# Antibody recognition of a Bacillaceae cupin domain-containing protein

Target, a cupin domain-containing protein from Bacillaceae: MEIKNISDFTNDNKVLKKVVYRTDYSTTVLVKLAPGGEVAEHNHPKHDIFVQVVGGEVKFVVNGEEHELSKDHLLRLEGHEKVSLQNNTEADATVYIILSKQ

Starting antibody Fv, heavy-chain and light-chain variable domains: VH: EVQLVESGGGLVQPGGSLRLSCAASGFTFSDYRMHWVRQAPGKGLEWVASIYSGTGSIYYADSVKGRFTISADTSKNTAYLQMNSLRAEDTAVYYCARSSQSGKLLTGFAYWGQGTLVTVSS VL: DIQMTQSPSSLSASVGDRVTITCRASQSIFEYLAWYQQKPGKAPKLLIYSANKLQSGVPSRFSGSRSGTDFTLTISSLQPEDFATYYCQQQYYGRTLTVTFGQGTKVEIK

The site spanned target strands bearing G36, E38, E57, K59, E66 and Q86, and loops bearing K14, P35 and N88–E90. The heavy chain mainly engaged N88–E90 and E57, while the light chain reached across the strands to K14. Numbering is sequential along each chain and follows no antibody convention. All structures and binding outcomes here are predictions, with no measurements behind them.

Each step was compared with the baseline, the best design up to that point.

## 1. Heavy-chain 52 and 104, light-chain 32

Heavy-chain Y52→S/K104→R with light-chain Y32→F was strongly disfavored by the calculation. In the baseline, heavy-chain Y52 lay against target E90, heavy-chain K104 formed a salt bridge with target E57, and light-chain Y32 hydrogen-bonded to target K59, Q86 and N88. The variant could not be placed reliably, so the damage could not be traced to one contact.

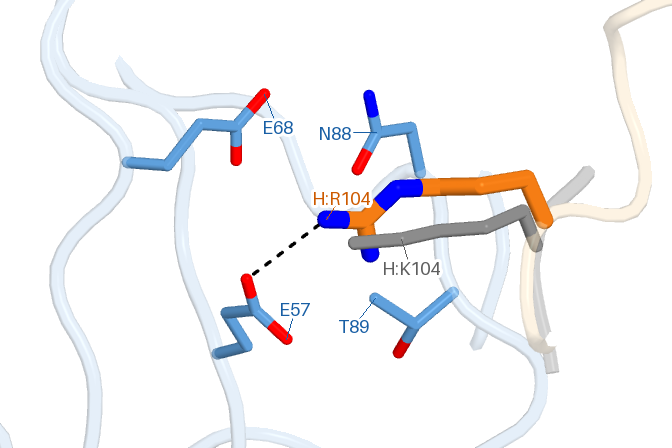
Heavy-chain K104→R, with the old side chain gray, the new one orange, and target E57, E68, N88 and T89 blue. The close-ups each come from a single predicted structure, whose polar contacts are dashed; the text follows the consensus of the predictions, so the two can differ.

## 2. Heavy-chain 52, light-chain 31 and 32

Heavy-chain Y52→R with light-chain E31→V/Y32→L gave a poorer predicted binder. The antibody shifted, and the arginine formed a salt bridge with target E90. The two nonpolar replacements, however, gave up a salt bridge to target K59 and hydrogen bonds to K59, Q86 and N88. Those losses may have outweighed the gains.

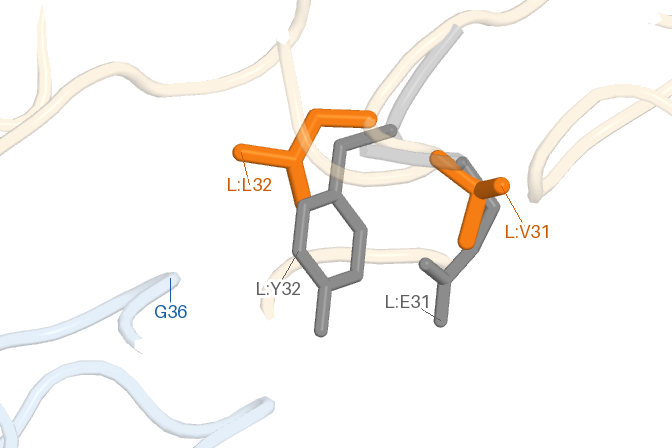
Light-chain E31→V/Y32→L near target G36, with the old binder laid onto the new pose.

## 3. Heavy-chain 103, light-chain 32 and 92

The calculation disfavored heavy-chain G103→S with light-chain Y32→F/Y92→F. Serine preserved the backbone hydrogen bond to target E90. Light-chain F32 still touched target Q86 and N88 but made no hydrogen bonds, and light-chain F92 lost hold of target E38. Since phenylalanine is tyrosine without its hydroxyl, one or both hydroxyls probably mattered on this polar surface.

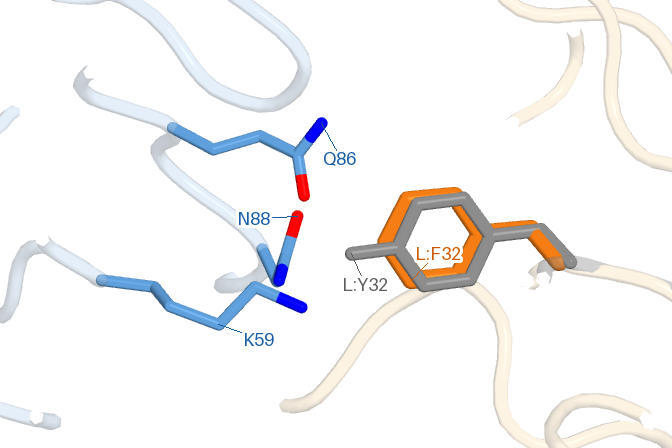
Light-chain Y32→F with target K59, Q86 and N88.

## 4. Heavy-chain 52 and 104, light-chain 94

Heavy-chain Y52→V/K104→R with light-chain G94→Q was predicted to be very harmful. The original residues had met target E90, E57 and, marginally, K14, respectively; the variant had no dependable pose. As in step 1, the tyrosine and lysine were replaced together, leaving their effects entangled.

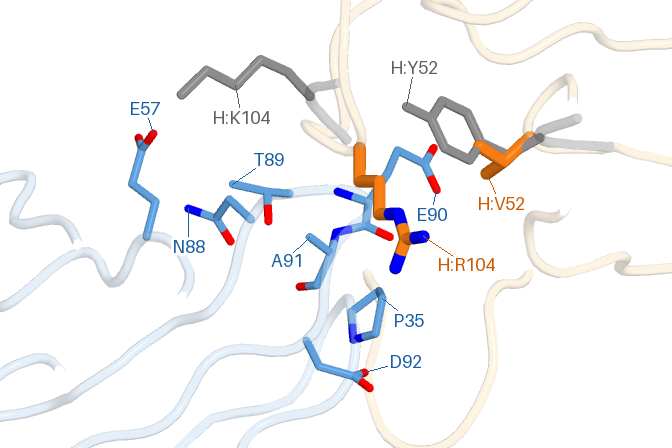
Heavy-chain Y52→V/K104→R laid onto the earlier pose, near target P35, E57 and N88–D92.

## 5. Heavy-chain 52

On its own, heavy-chain Y52→G produced a far poorer predicted binder. Without the ring that had rested against target E90, no convincing complex emerged. That packing may have been an anchor, although glycine could also have loosened the CDR-H2 loop.

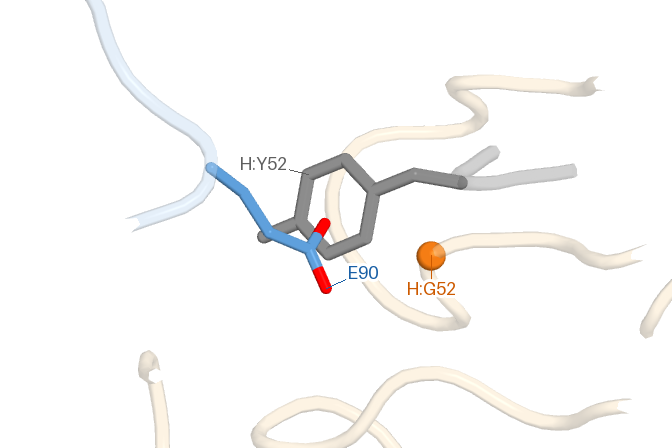
Heavy-chain Y52→G beside target E90.

## 6. Light-chain 93

Light-chain Y93→L was predicted to be harmless but no improvement, and was not kept. Leucine settled against target G36, whereas tyrosine had lacked a steady partner. Elsewhere, heavy-chain K104 gained a salt bridge to target E68 and light-chain R95 lost its backbone hydrogen bond to target K14, changes that may have balanced out.

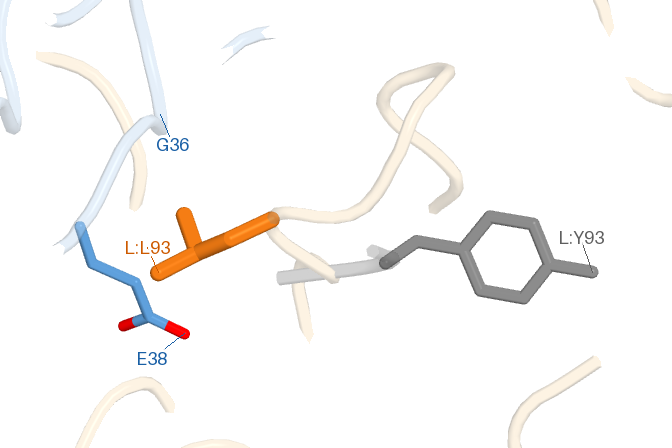
Light-chain Y93→L near target G36 and E38, with the old binder laid onto the new pose.

## 7. Heavy-chain 103 and 105, light-chain 97

The calculation strongly disfavored heavy-chain G103→D/L105→F with light-chain L97→K. The two heavy-chain residues had bonded backbone to backbone with target E90 and N88, and light-chain L97 had covered target P35 and G36. No reliable pose remained. An acid near E90, a bulkier ring and a charge in a packing role were all plausible liabilities, but none was tested alone.

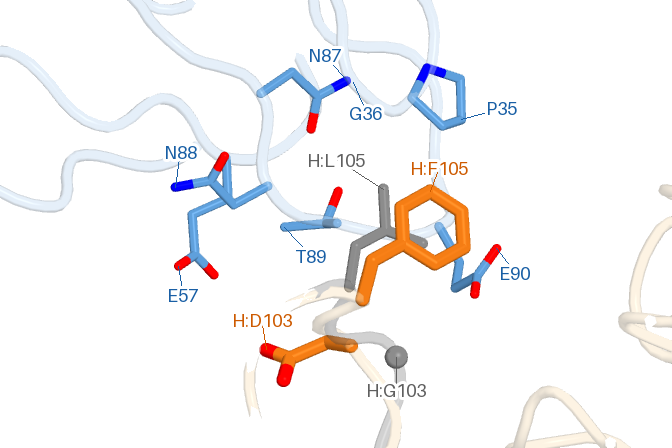
Heavy-chain G103→D/L105→F laid onto the earlier pose, near target P35, G36, E57 and N87–E90.

## 8. Light-chain 95

Light-chain R95→T was neither favored nor disfavored, so the baseline stood. The backbone hydrogen bond to target K14 faded to a glancing contact, while light-chain Y93 came to rest on target G36. The arginine's length and charge appeared dispensable.

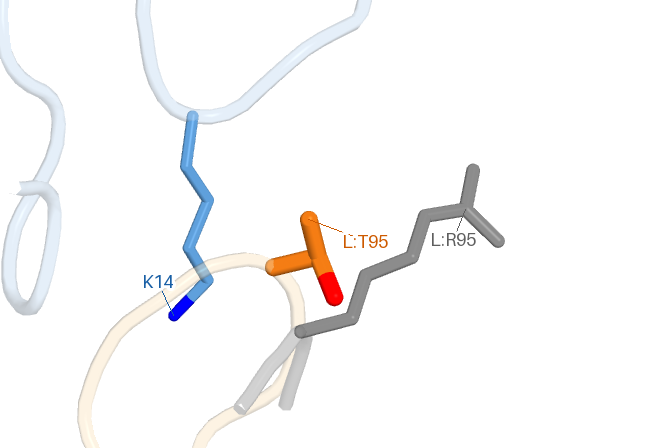
Light-chain R95→T beside target K14.

## 9. Light-chain 94

With light-chain G94→E, predicted binding was essentially unchanged. Glycine had only grazed target K14; glutamate made a backbone hydrogen bond to it. Heavy-chain K104 also reached target E68, but light-chain Y32 lost its hydrogen bond to target N88, perhaps offsetting both gains. The starting design remained the baseline.

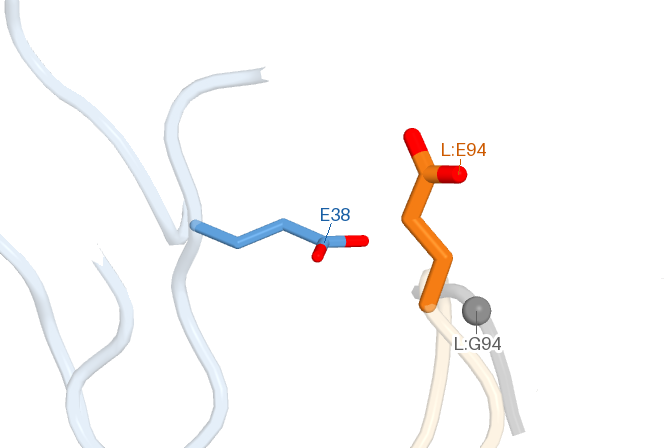
Light-chain G94→E with target E38.

## 10. Heavy-chain 105, light-chain 30 and 31

Heavy-chain L105→M with light-chain F30→L/E31→S was predicted to be helpful, and all three substitutions entered the baseline. Methionine reproduced leucine's packing against target P35 and N88–E90, along with its backbone bond to N88. Light-chain L30 sat on target V61, whereas phenylalanine had merely brushed E38 and Q86.

Light-chain E31 had paired with target K59 at the price of lying near another acid, target E66. Serine surrendered the salt bridge but hydrogen-bonded to E66. Relief of repulsion and better nonpolar packing were plausible benefits, though this step could not separate them.

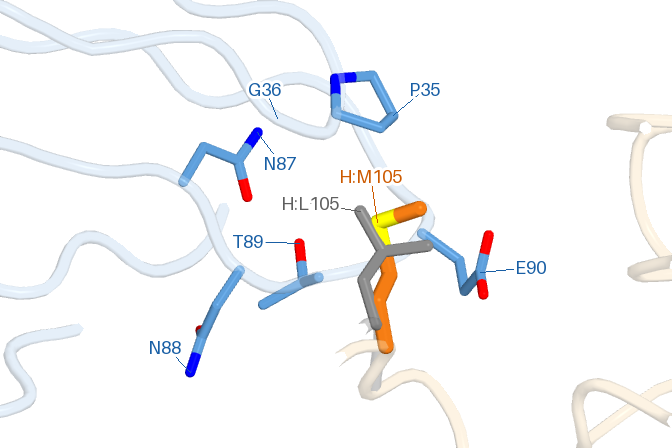
Heavy-chain L105→M with target P35, G36 and N87–E90.

## 11. Heavy-chain 33

Heavy-chain R33→H made a far poorer predicted binder. Arginine had both lain against target E90 and formed a salt bridge with it, and the variant could not be positioned with confidence. Histidine, shorter and mostly uncharged at neutral pH, probably lacked the reach and charge to hold that carboxylate.

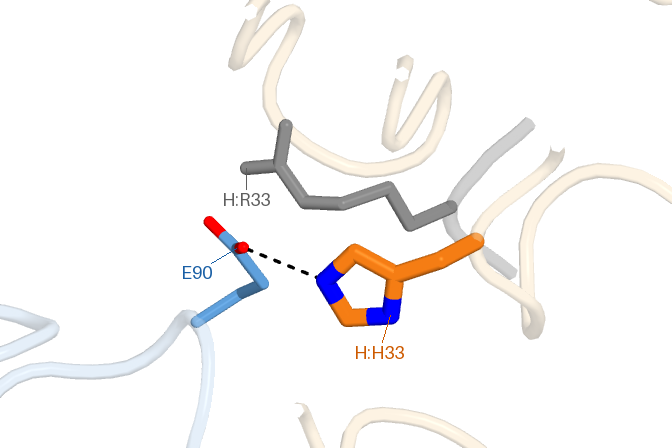
Heavy-chain R33→H beside target E90.

## 12. Heavy-chain 33 and 57, light-chain 30

Heavy-chain R33→M/S57→N with light-chain L30→T was predicted to be very harmful, leaving no trustworthy pose. The serine had had no steady partner, but the arginine had paired with target E90 and the leucine had covered target V61. Given step 11, losing the arginine may have been enough, though the other substitutions could have contributed.

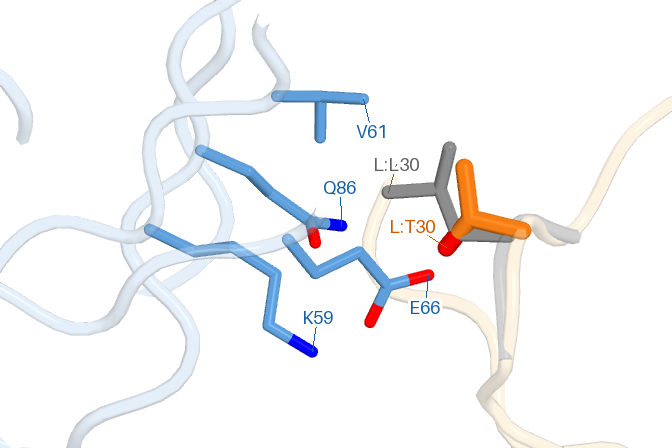
Light-chain L30→T laid onto the earlier pose, near target K59, V61, E66 and Q86.

## 13. Heavy-chain 105

The calculation favored heavy-chain M105→A, which was carried forward. Alanine shed methionine's packing against target P35 and N88–E90, keeping only the backbone hydrogen bond with N88. The contacts did not explain the gain, although a smaller side chain may have let CDR-H3 sit more comfortably.

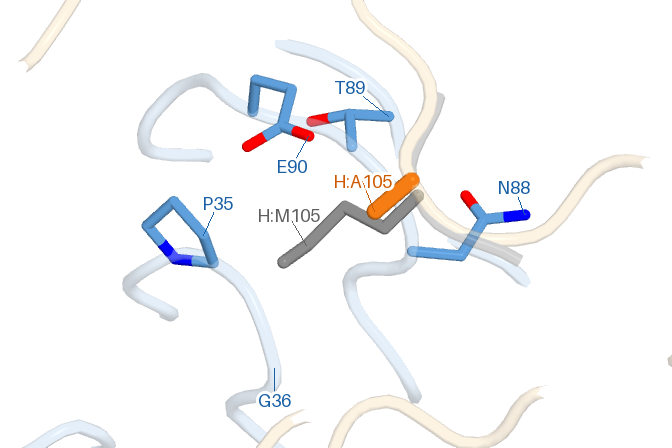
Heavy-chain M105→A with target P35, G36 and N88–E90.

## 14. Heavy-chain 102 and 105, light-chain 95

Heavy-chain S102→P/A105→P with light-chain R95→G yielded a better predicted binder and a new baseline. Heavy-chain P105, which has no backbone NH to donate, lost the hydrogen bond to target N88 but nestled against T89 and E90. Heavy-chain position 102 had no steady contact before or after.

Light-chain G95 made backbone hydrogen bonds to target K14 and G36, where arginine had by then only skimmed K14. The prolines may have stiffened CDR-H3 while glycine let CDR-L3 approach more closely, but the credit belonged to the set.

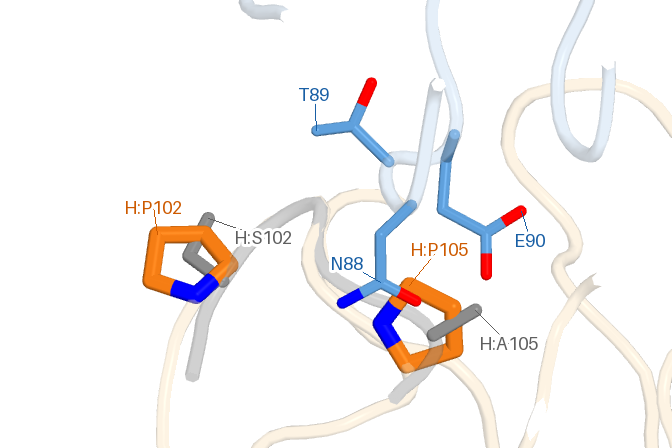
Heavy-chain S102→P/A105→P with target N88, T89 and E90.

## 15. Heavy-chain 106, light-chain 93 and 94

Heavy-chain L106→Q with light-chain Y93→L/G94→K was disfavored by the calculation. Glutamine preserved the contact with target N88, light-chain L93 added packing and a backbone hydrogen bond there, and light-chain K94 formed a salt bridge with target E38. Light-chain Y92, however, lost its hydrogen bond to E38. The lysine may have displaced a more useful partner for that carboxylate.

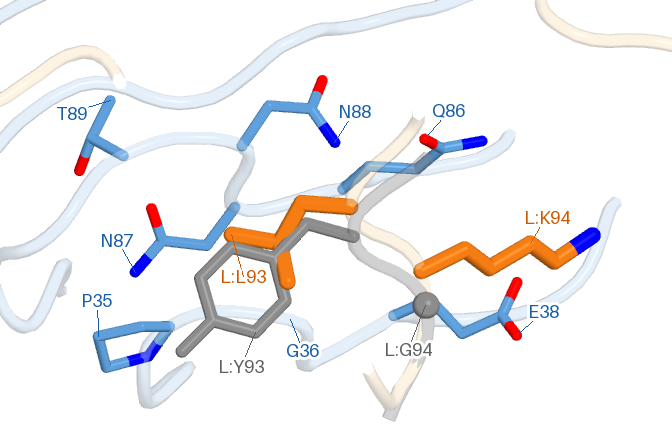
Light-chain Y93→L/G94→K with target P35, G36, E38 and Q86–T89.

## 16. Heavy-chain 55, light-chain 92 and 93

Heavy-chain T55→F with light-chain Y92→R/Y93→R was predicted to be severely harmful. Heavy-chain position 55 scarcely reached target E90 either way. Light-chain R93 gained packing against target N88 and a salt bridge to E90, but light-chain R92 lost tyrosine's hydrogen bond to target E38 and its packing against Q86. As in steps 3 and 15, losing that hydrogen bond accompanied a setback, suggesting its value without isolating it.

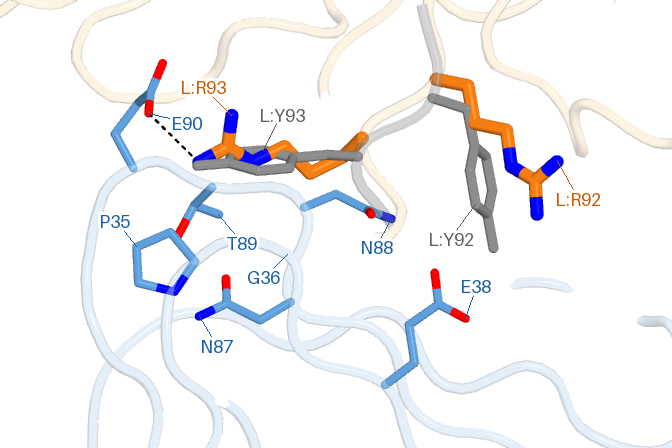
Light-chain Y92→R/Y93→R with target P35, G36, E38 and N87–E90.

## 17. Light-chain 30

Light-chain L30→F, a return to the starting residue, was strongly disfavored by the calculation. Phenylalanine touched target V61 and E66, as leucine had, and reached Q86 too, so no lost contact explained the result. The rigid ring may have fitted this patch less well than the smaller, branched side chain.

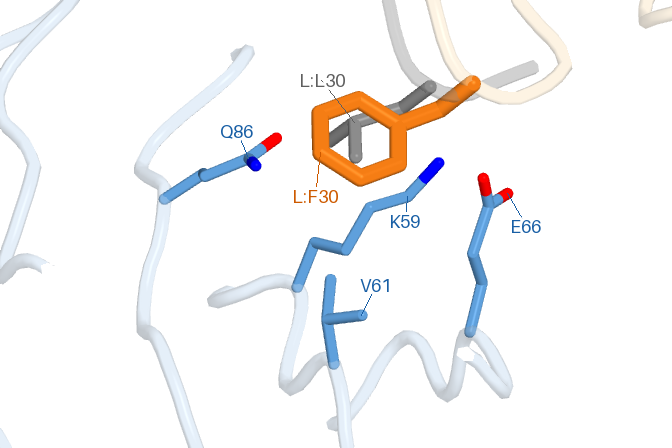
Light-chain L30→F with target K59, V61, E66 and Q86.

## The resulting design

The best design came from step 14 and was a far better predicted binder than the start, with a modelled interface of moderate confidence. It carried heavy-chain S102→P/L105→P and light-chain F30→L/E31→S/R95→G.

Final sequence: VH: EVQLVESGGGLVQPGGSLRLSCAASGFTFSDYRMHWVRQAPGKGLEWVASIYSGTGSIYYADSVKGRFTISADTSKNTAYLQMNSLRAEDTAVYYCARSSQPGKPLTGFAYWGQGTLVTVSS VL: DIQMTQSPSSLSASVGDRVTITCRASQSILSYLAWYQQKPGKAPKLLIYSANKLQSGVPSRFSGSRSGTDFTLTISSLQPEDFATYYCQQQYYGGTLTVTFGQGTKVEIK

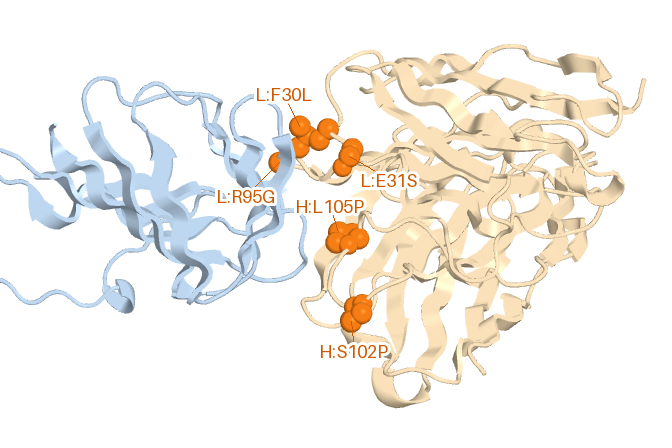
The whole final complex, with the target pale blue, the binder pale orange, and side chains that differ from the start as orange spheres.

## What this target wants

The predictions favored holding target E90 with both a long positive side chain and an aromatic ring, heavy-chain R33 and Y52. Single substitutions to histidine and glycine, respectively, were very harmful in the calculation. Nearby, the best design retained a backbone bond from heavy-chain G103 to target E90, a salt bridge from heavy-chain K104 to target E57, and packing of heavy-chain L106 against target N88, though none was tested alone. At heavy-chain 105, compact residues were favored: alanine over methionine, then proline as part of a set.

On the light chain, the predictions favored tyrosines at 32 and 92, hydrogen-bonded to target K59 and N88 and to target E38, respectively. Leucine was strongly preferred to phenylalanine at light-chain 30, over target V61. The favored combinations also placed a small neutral hydrogen-bonding residue at light-chain 31, facing target E66, which paired with light-chain framework R66 as well, and glycine at light-chain 95, beside target K14 and G36.

The predictions argued against stripping E90 of its partners, trading the tyrosines' hydrogen bonds for new salt bridges, and adding bulk at heavy-chain 105 or light-chain 30 merely to touch more of the target.